# Mutating a nanobody against a DUF2441 protein

The target was a DUF2441 domain-containing protein from Lysinibacillus.

Target sequence: MNRVRNRKFLHVNKIDSKNNKLLNVGEKIKFGDDFNPYRNSYEYGNVSLEDNVGSLIKAVTLYWHFTLETIFEEERIKINPELPSRLKCIWLTDKECLSYWYKQLSQADVKLQTVELDVTGKILKCDAHWVELQPSPLELVRENAQQYWNGVIKCEYKIEYLFEGNIEVSSIFQ

Starting nanobody, numbered sequentially rather than by an antibody scheme: DVQLQASGGGSVQAGGSLRLSCVASQNISSFPVMGWYRQVPGSQRERVALINRQGTWYAGSVEGRFTISRDNAKNSIYLQMNNLKPEDSAVYYCRAYRRREYWGQGTQVTVSS

Folding the sequences together gives this model.
Amino acid sequence: MNRVRNRKFLHVNKIDSKNNKLLNVGEKIKFGDDFNPYRNSYEYGNVSLEDNVGSLIKAVTLYWHFTLETIFEEERIKINPELPSRLKCIWLTDKECLSYWYKQLSQADVKLQTVELDVTGKILKCDAHWVELQPSPLELVRENAQQYWNGVIKCEYKIEYLFEGNIEVSSIFQ
Amino acid sequence: DVQLQASGGGSVQAGGSLRLSCVASQNISSFPVMGWYRQVPGSQRERVALINRQGTWYAGSVEGRFTISRDNAKNSIYLQMNNLKPEDSAVYYCRAYRRREYWGQGTQVTVSS
Repeated sequence: MNRVRNRKFLHVNKIDSKNNKLLNVGEKIKFGDDFNPYRNSYEYGNVSLEDNVGSLIKAVTLYWHFTLETIFEEERIKINPELPSRLKCIWLTDKECLSYWYKQLSQADVKLQTVELDVTGKILKCDAHWVELQPSPLELVRENAQQYWNGVIKCEYKIEYLFEGNIEVSSIFQ
Repeated sequence: DVQLQASGGGSVQAGGSLRLSCVASQNISSFPVMGWYRQVPGSQRERVALINRQGTWYAGSVEGRFTISRDNAKNSIYLQMNNLKPEDSAVYYCRAYRRREYWGQGTQVTVSS
């Protein structure tokens, strides 16, 4: 975990989500005190269990992701509770990983906005490879979480930065 | 089962130095994190320094004066404590975490003014 002051990073903002809005130059936001919109989607998301395979697959997928995030947070606390939390952070990227994350966030009904942020706070460089698990034994999830929180890099194009602190929008691309 | 043996405590005058050692019964590279904690009677145990594969973390009260290090060949971590102050007096414990927490016995550090 590193502290940074007045450093520039990139962020791909999803627009039209219930909790994500268009960002404007000069806007200042603090992350780390409250849960982020990502965590709220798991906490308050509706699950419908109808008599069909599609609704069952959606429910299993939701609870799998919730299980992953729960175990990752448990391991963070055991390793170092001062590390940025996936439940309170904003995700940052850099020039090298921007195209991967832009593609991963692209969906037919989702608008994206790429911004440059000036950030001051605590940052952790992580590899999303460890979070990208199919349903697996929970012991494997914990092992992956330990690699993640120790910053082990396996796939350099999947690097993400967890950030808690103050951000200011300095530029907007497109 | 993992055993941790802490040593190196003692009495020293303010401004002095001590080096704590913690020897593990297993290969320390298998632990996601190891560290040093301290406790004064009547207070909660406080986190002093952590070490993992990516680096170190220090409590603000000791940053710049204390240095945590590891020696994988000796299955040991160390805490070099420089410019000691009376408020550093405490029982120091080493900790390792993998699937559960492992704690060493304490070693007393006493800093006289």

All structures and binding outcomes here were computed, and none was measured in an experiment.

## Trial 1: Y97L

Y97, in the binder's CDR3, hydrogen-bonded to target E75 and packed against E75, K78 and I79, all helical residues. Following Y97L, the target was predicted to be bound far worse than by the baseline, the starting design. The variant could not be placed on the target with confidence. Leucine is hydrophobic but has neither ring nor hydroxyl, and either loss could have mattered.

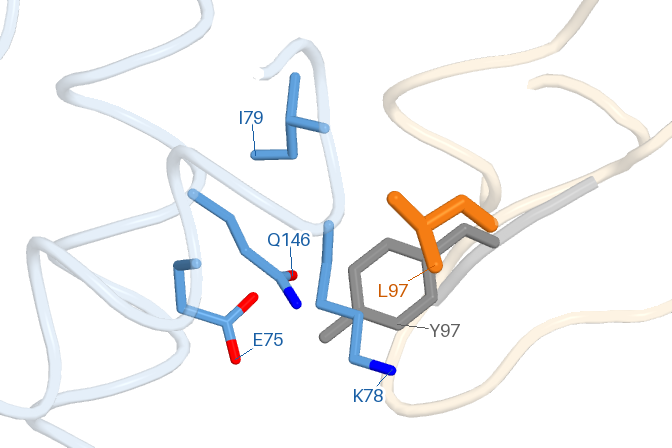
Y97L overlaid on the baseline pose near target E75, K78 and I79, with the old side chain gray, the new one orange and target residues blue. Dashes in these pictures mark polar contacts in a single prediction; the text goes by what most predictions agree on, which may be fewer bonds.

## Trial 2: Q54N, Y97Q and R99N

In CDR2, Q54 lay against target N150 and G151. In CDR3, Y97 engaged target E75, K78 and I79, and R99 formed a salt bridge with target E139. Swapping in Q54N, Y97Q and R99N was expected to leave a much weaker binder. No reliable binding geometry emerged. The set removed both an aromatic ring and a charge pair, so no single mutation could be blamed.

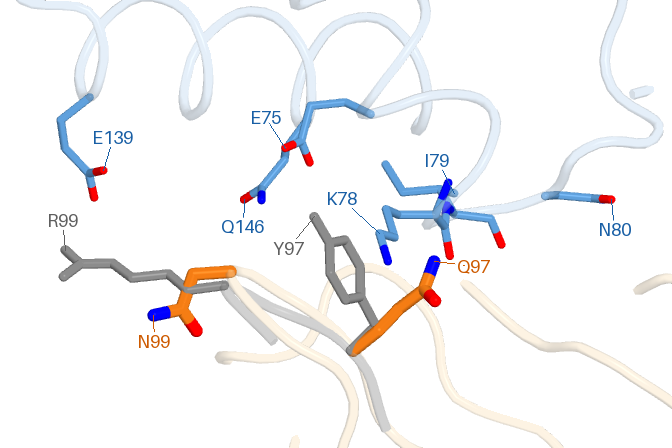
Y97Q and R99N overlaid on the baseline pose near target E75, I79 and E139.

## Trial 3: Y97F

Y97F removed only the hydroxyl from the tyrosine that bonded to target E75 and rested on K78 and I79. In this variant, modelled recognition of the target was far poorer than in the baseline, and its placement was uncertain. Since the ring survived, the result suggested that packing alone was insufficient and that the hydrogen bond to the glutamate mattered.

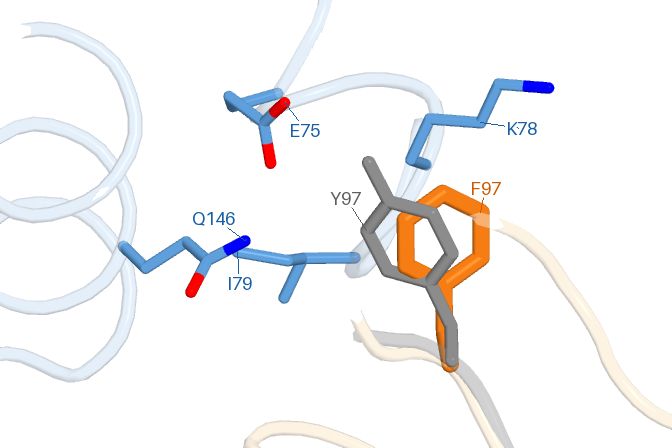
Y97F overlaid on the baseline pose near target E75, K78 and I79.

## Trial 4: P32D, Y97Q and R99T

P32, in CDR1, packed against target I79 and Q146 and made a backbone hydrogen bond to N150. It was mutated together with Y97, the partner of target E75, and R99, the partner of target E139. Against the baseline, the combination was predicted to leave a far poorer binder, with no dependable pose. A carboxylate beside the hydrophobic I79 may have been costly, but the two CDR3 changes could equally have been responsible.

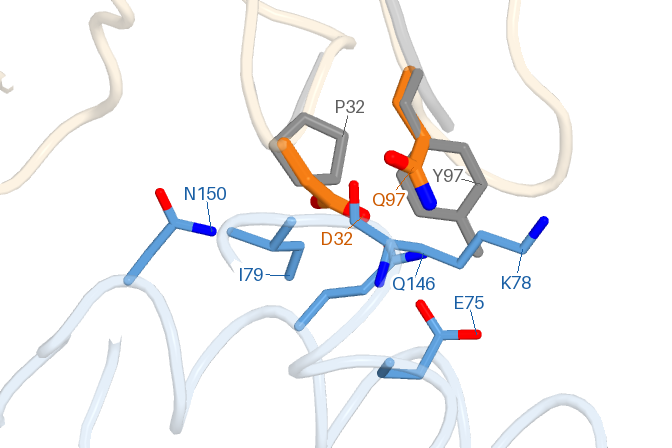
P32D and Y97Q overlaid on the baseline pose near target E75, I79, Q146 and N150.

## Trial 5: Y97W

Y97W put a larger aromatic group where tyrosine met target E75, K78 and I79. The variant's affinity was estimated to be much lower than that of the baseline, and no convincing complex was obtained. Tryptophan can donate a hydrogen bond, but from the side of a wider ring system, so it probably could not reproduce tyrosine's fit.

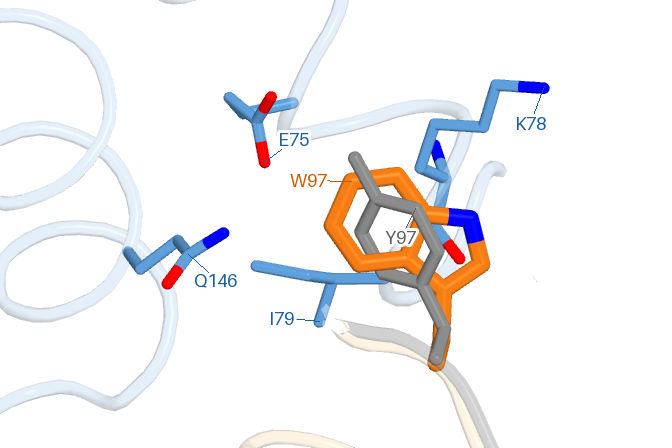
Y97W overlaid on the baseline pose near target E75, K78 and I79.

## Trial 6: V33L

V33, in CDR1, packed against target I79. With V33L included, the binder was predicted to underperform the baseline by a wide margin. Its position on the target was unresolved. Leucine preserves hydrophobicity but is longer and branches farther from the backbone, which hinted at a tight space next to I79.

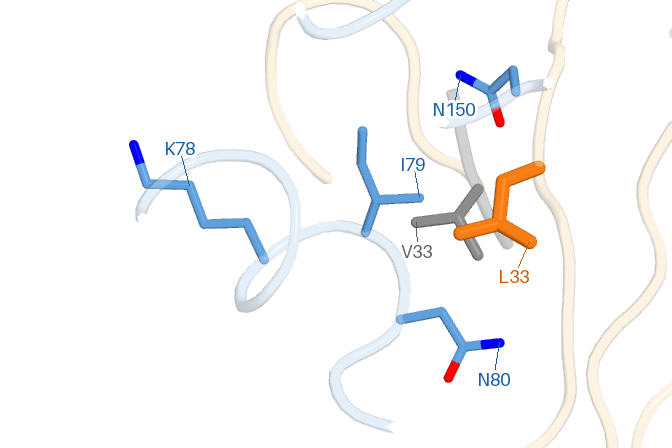
V33L near target K78, I79, N80 and N150.

## Trial 7: V33Y

V33Y replaced the same valine, whose only target partner was I79, with an aromatic residue. Following this mutation, computed binding was far worse than for the baseline, and the pose was again unreliable. Both leucine and tyrosine exceed valine in size, so crowding was a plausible common cause.

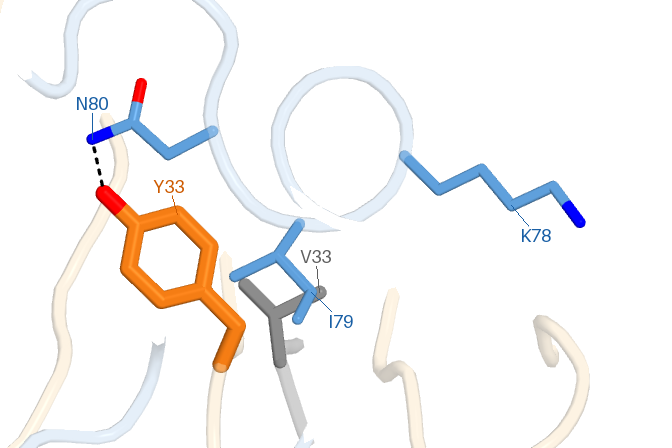
V33Y near target K78, I79 and N80.

## Trial 8: N52S, Q54K and R98F

In CDR2, N52 hydrogen-bonded to and packed against target N150, while Q54 touched N150 and G151. In CDR3, the backbone of R98 bonded to target Q146. Swapping in N52S, Q54K and R98F left what was expected to be a much weaker binder, without a well-defined pose. Serine may have been too short to maintain the bond to N150, although its effect could not be separated from the others.

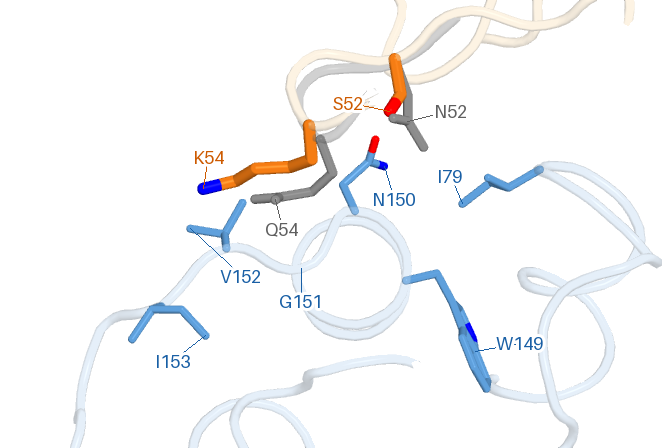
N52S and Q54K overlaid on the baseline pose near target W149, N150, G151 and V152.

## Trial 9: Y97R

Y97R introduced a positive charge at the binder position facing target E75, K78 and I79. Predicted recognition was far poorer than in the baseline, and no trustworthy arrangement was found. Arginine might in principle have paired with E75, but its flexible chain was probably a poor substitute for a rigid ring, and K78 carried a like charge.

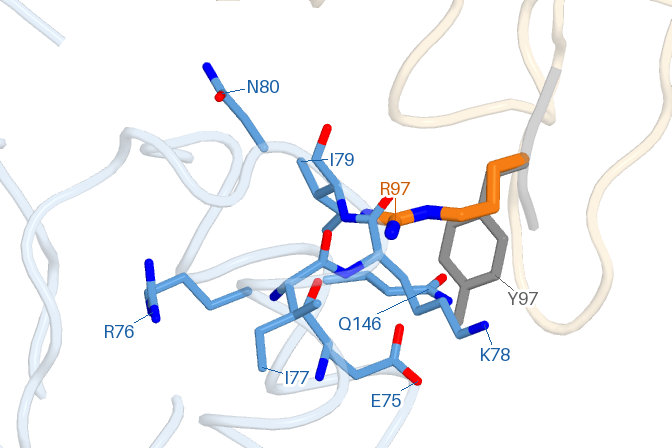
Y97R overlaid on the baseline pose near target E75, K78 and I79.

## Trial 10: Y97E

Y97E placed a negative charge where tyrosine had bonded to target E75 and packed on K78 and I79. Against the baseline, it was predicted to leave a far poorer binder, whose docking remained uncertain. Glutamate lacks both the ring and the hydrogen-bond donor, and it would likely have been repelled by E75.

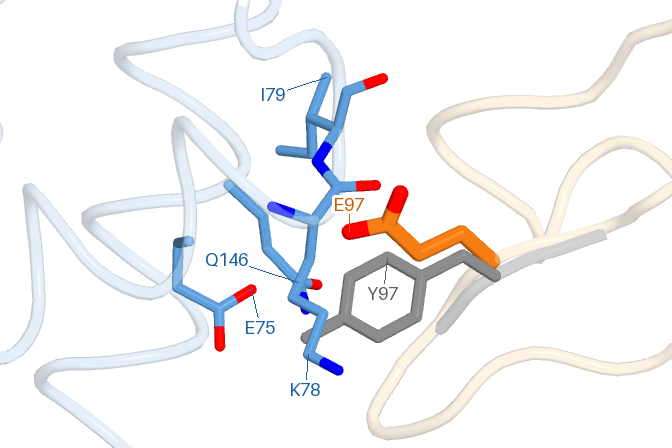
Y97E overlaid on the baseline pose near target E75, K78 and I79.

## Trial 11: Y97S

Y97S kept a hydroxyl but removed the ring that lay against target E75, K78 and I79. The variant's affinity was estimated to be far below that of the baseline, with no secure pose. Serine was probably too short to reach E75 or cover I79. Taken with Y97F, this suggested that ring and hydroxyl were needed together.

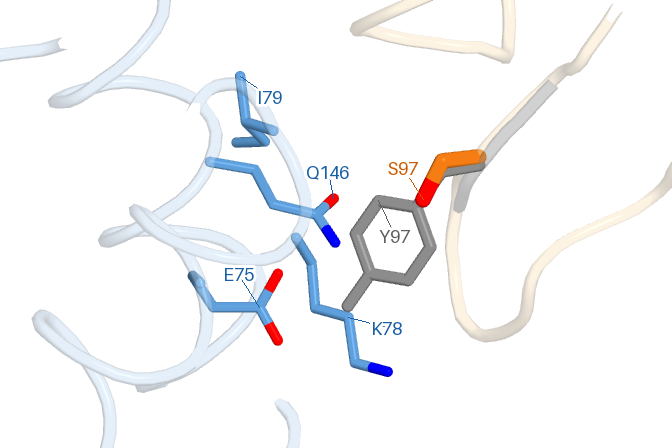
Y97S overlaid on the baseline pose near target E75, K78 and I79.

## Trial 12: R98N

R98, in CDR3, contacted the target through a hydrogen bond from its backbone to Q146. With R98N included, the binder was expected to fall well short of the baseline, and it could not be positioned reliably. The contacts did not explain this, since asparagine offers the same backbone groups. An effect on loop shape or overall charge was possible.

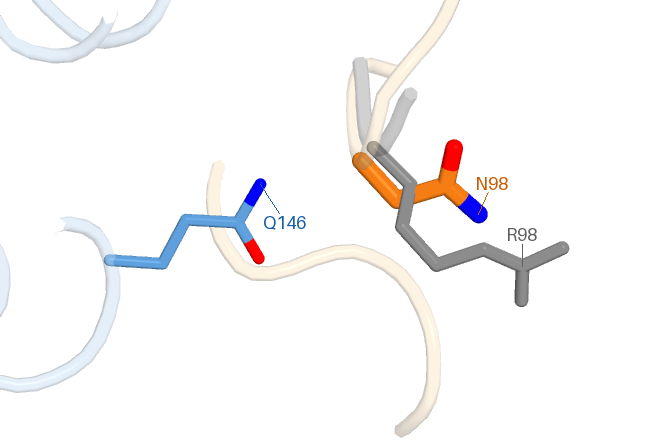
R98N overlaid on the baseline pose near target Q146.

## Trial 13: P32V

P32V changed the CDR1 proline that packed against target I79 and Q146 and bonded through its backbone to N150. Following this mutation, the target was predicted to be bound better than by the baseline, and the variant became the new baseline.

V32 kept all of proline's contacts. Elsewhere, binder Q54 shifted from target G151 to V152, Y97 stopped packing on E75 while keeping its hydrogen bond, and R98 lost its bond to Q146. These changes did not clearly account for the gain. Valine may have preserved a compact hydrophobic contact while freeing the loop from proline's constraint.

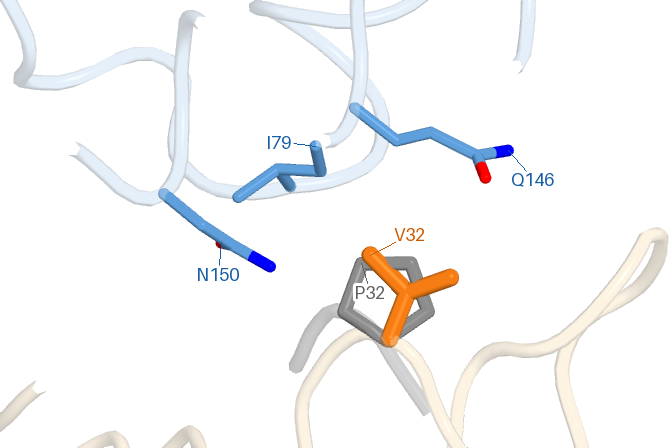
P32V near target I79, Q146 and N150.

## Trial 14: Y58W

Y58, in CDR2, had no consistent contact with the target. Swapping in Y58W gave what was computed to be a stronger binder, and the mutation joined P32V in the baseline. W58 only grazed N2, near the start of the target chain. So slight a contact explained little, and the larger ring may have acted indirectly by steadying the binder.

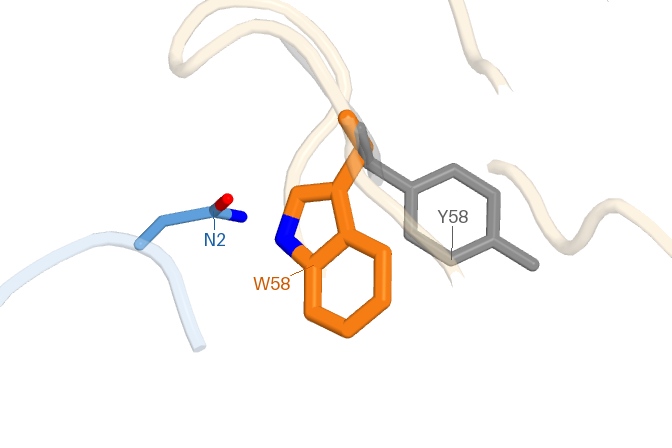
Y58W near target N2.

## Trial 15: R53N, Q54S and E101D

Q54 lay against target N150 and V152, whereas its CDR2 neighbor R53 and the CDR3 residue E101 had no lasting target contact. In the R53N, Q54S and E101D variant, predicted recognition improved over the baseline, and all three mutations were carried forward.

N53 packed on target N150, and both N53 and S54 hydrogen-bonded to N150 through their backbones and to the main chain of N150 and G151. Binder N52 gained a bond to the backbone of target W149, and binder T56 made a backbone-to-backbone bond with target M1. V32 exchanged its bond to N150 for packing, while D101 stayed clear of the target.

Short polar side chains probably let CDR2 approach the end of the target helix, where backbone groups are typically left unpaired. The gain could be credited only to the set as a whole.

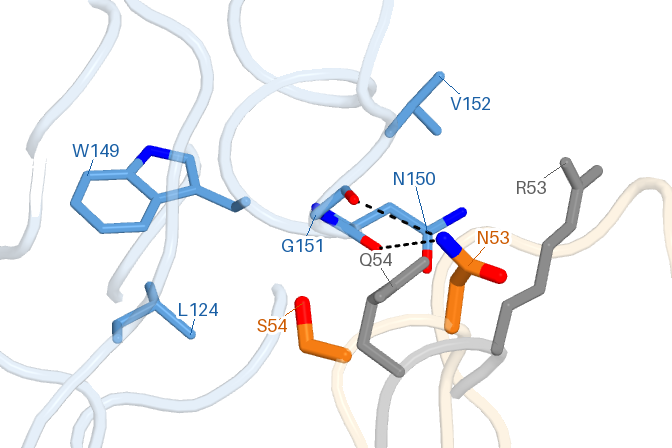
R53N and Q54S near target W149, N150, G151 and V152, with the earlier binder overlaid on the new pose.

## Trial 16: N53V, W58Y and R95H

Binder N53 bonded to target N150 and G151, W58 by now brushed target R3, and R95 in CDR3 hydrogen-bonded to the backbone of target K78 and I79. Against the baseline, N53V, W58Y and R95H together were predicted to leave a far poorer binder, and none was kept.

V53 made only glancing contact with target N150 and V152, and neither Y58 nor H95 held a contact. Binder R47 lost its salt bridge to target E82, N52 lost its bond to W149, and V32 reverted from packing on N150 to bonding with it. Valine's side chain cannot hydrogen-bond and histidine lacks arginine's reach, so two polar anchors were probably weakened at once, though neither effect was isolated.

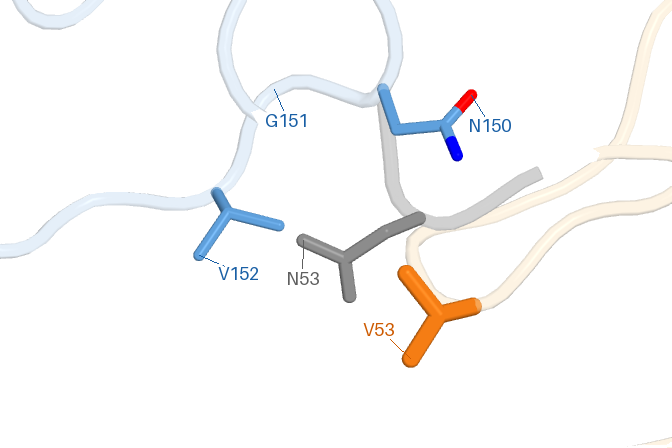
N53V near target N150, G151 and V152.

## What the target wants from a binder

The best design came from trial 15 and carried P32V, R53N, Q54S, Y58W and E101D. It was predicted to bind far better than the starting nanobody, with a confidently modelled interface.

Final sequence: DVQLQASGGGSVQAGGSLRLSCVASQNISSFVVMGWYRQVPGSQRERVALINNSGTWWAGSVEGRFTISRDNAKNSIYLQMNNLKPEDSAVYYCRAYRRRDYWGQGTQVTVSS

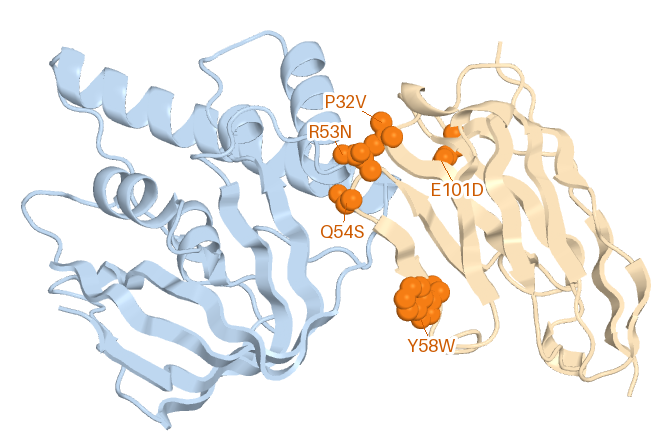
The final complex, with the target pale blue, the binder pale orange and side chains that differ from the start as orange spheres.

Around target E75, K78 and I79, the predictions favored tyrosine at binder position 97, apparently for its combination of a ring and a well-placed hydroxyl. They also favored compact valines at binder positions 32 and 33, against target I79. Across target W149 to G151, they favored short polar residues, with binder N52, N53 and S54 bonding largely to the target's backbone.

Three binder arginines supplied further anchors, though none was tested alone: R47 paired with target E82, R99 paired with target E139, and R95 bonded to the backbone of target K78 and I79. Binder L50 packed on target N80, and T56 and W57 met target M1. Tryptophan at binder position 58 and arginine at 98 were also preferred, for reasons the contacts left unclear.

The predictions argued against replacing Y97, even conservatively, enlarging V33 or putting asparagine at 98. More tentatively, they discouraged stripping hydrogen-bonding groups from CDR2 or shortening the anchoring arginines.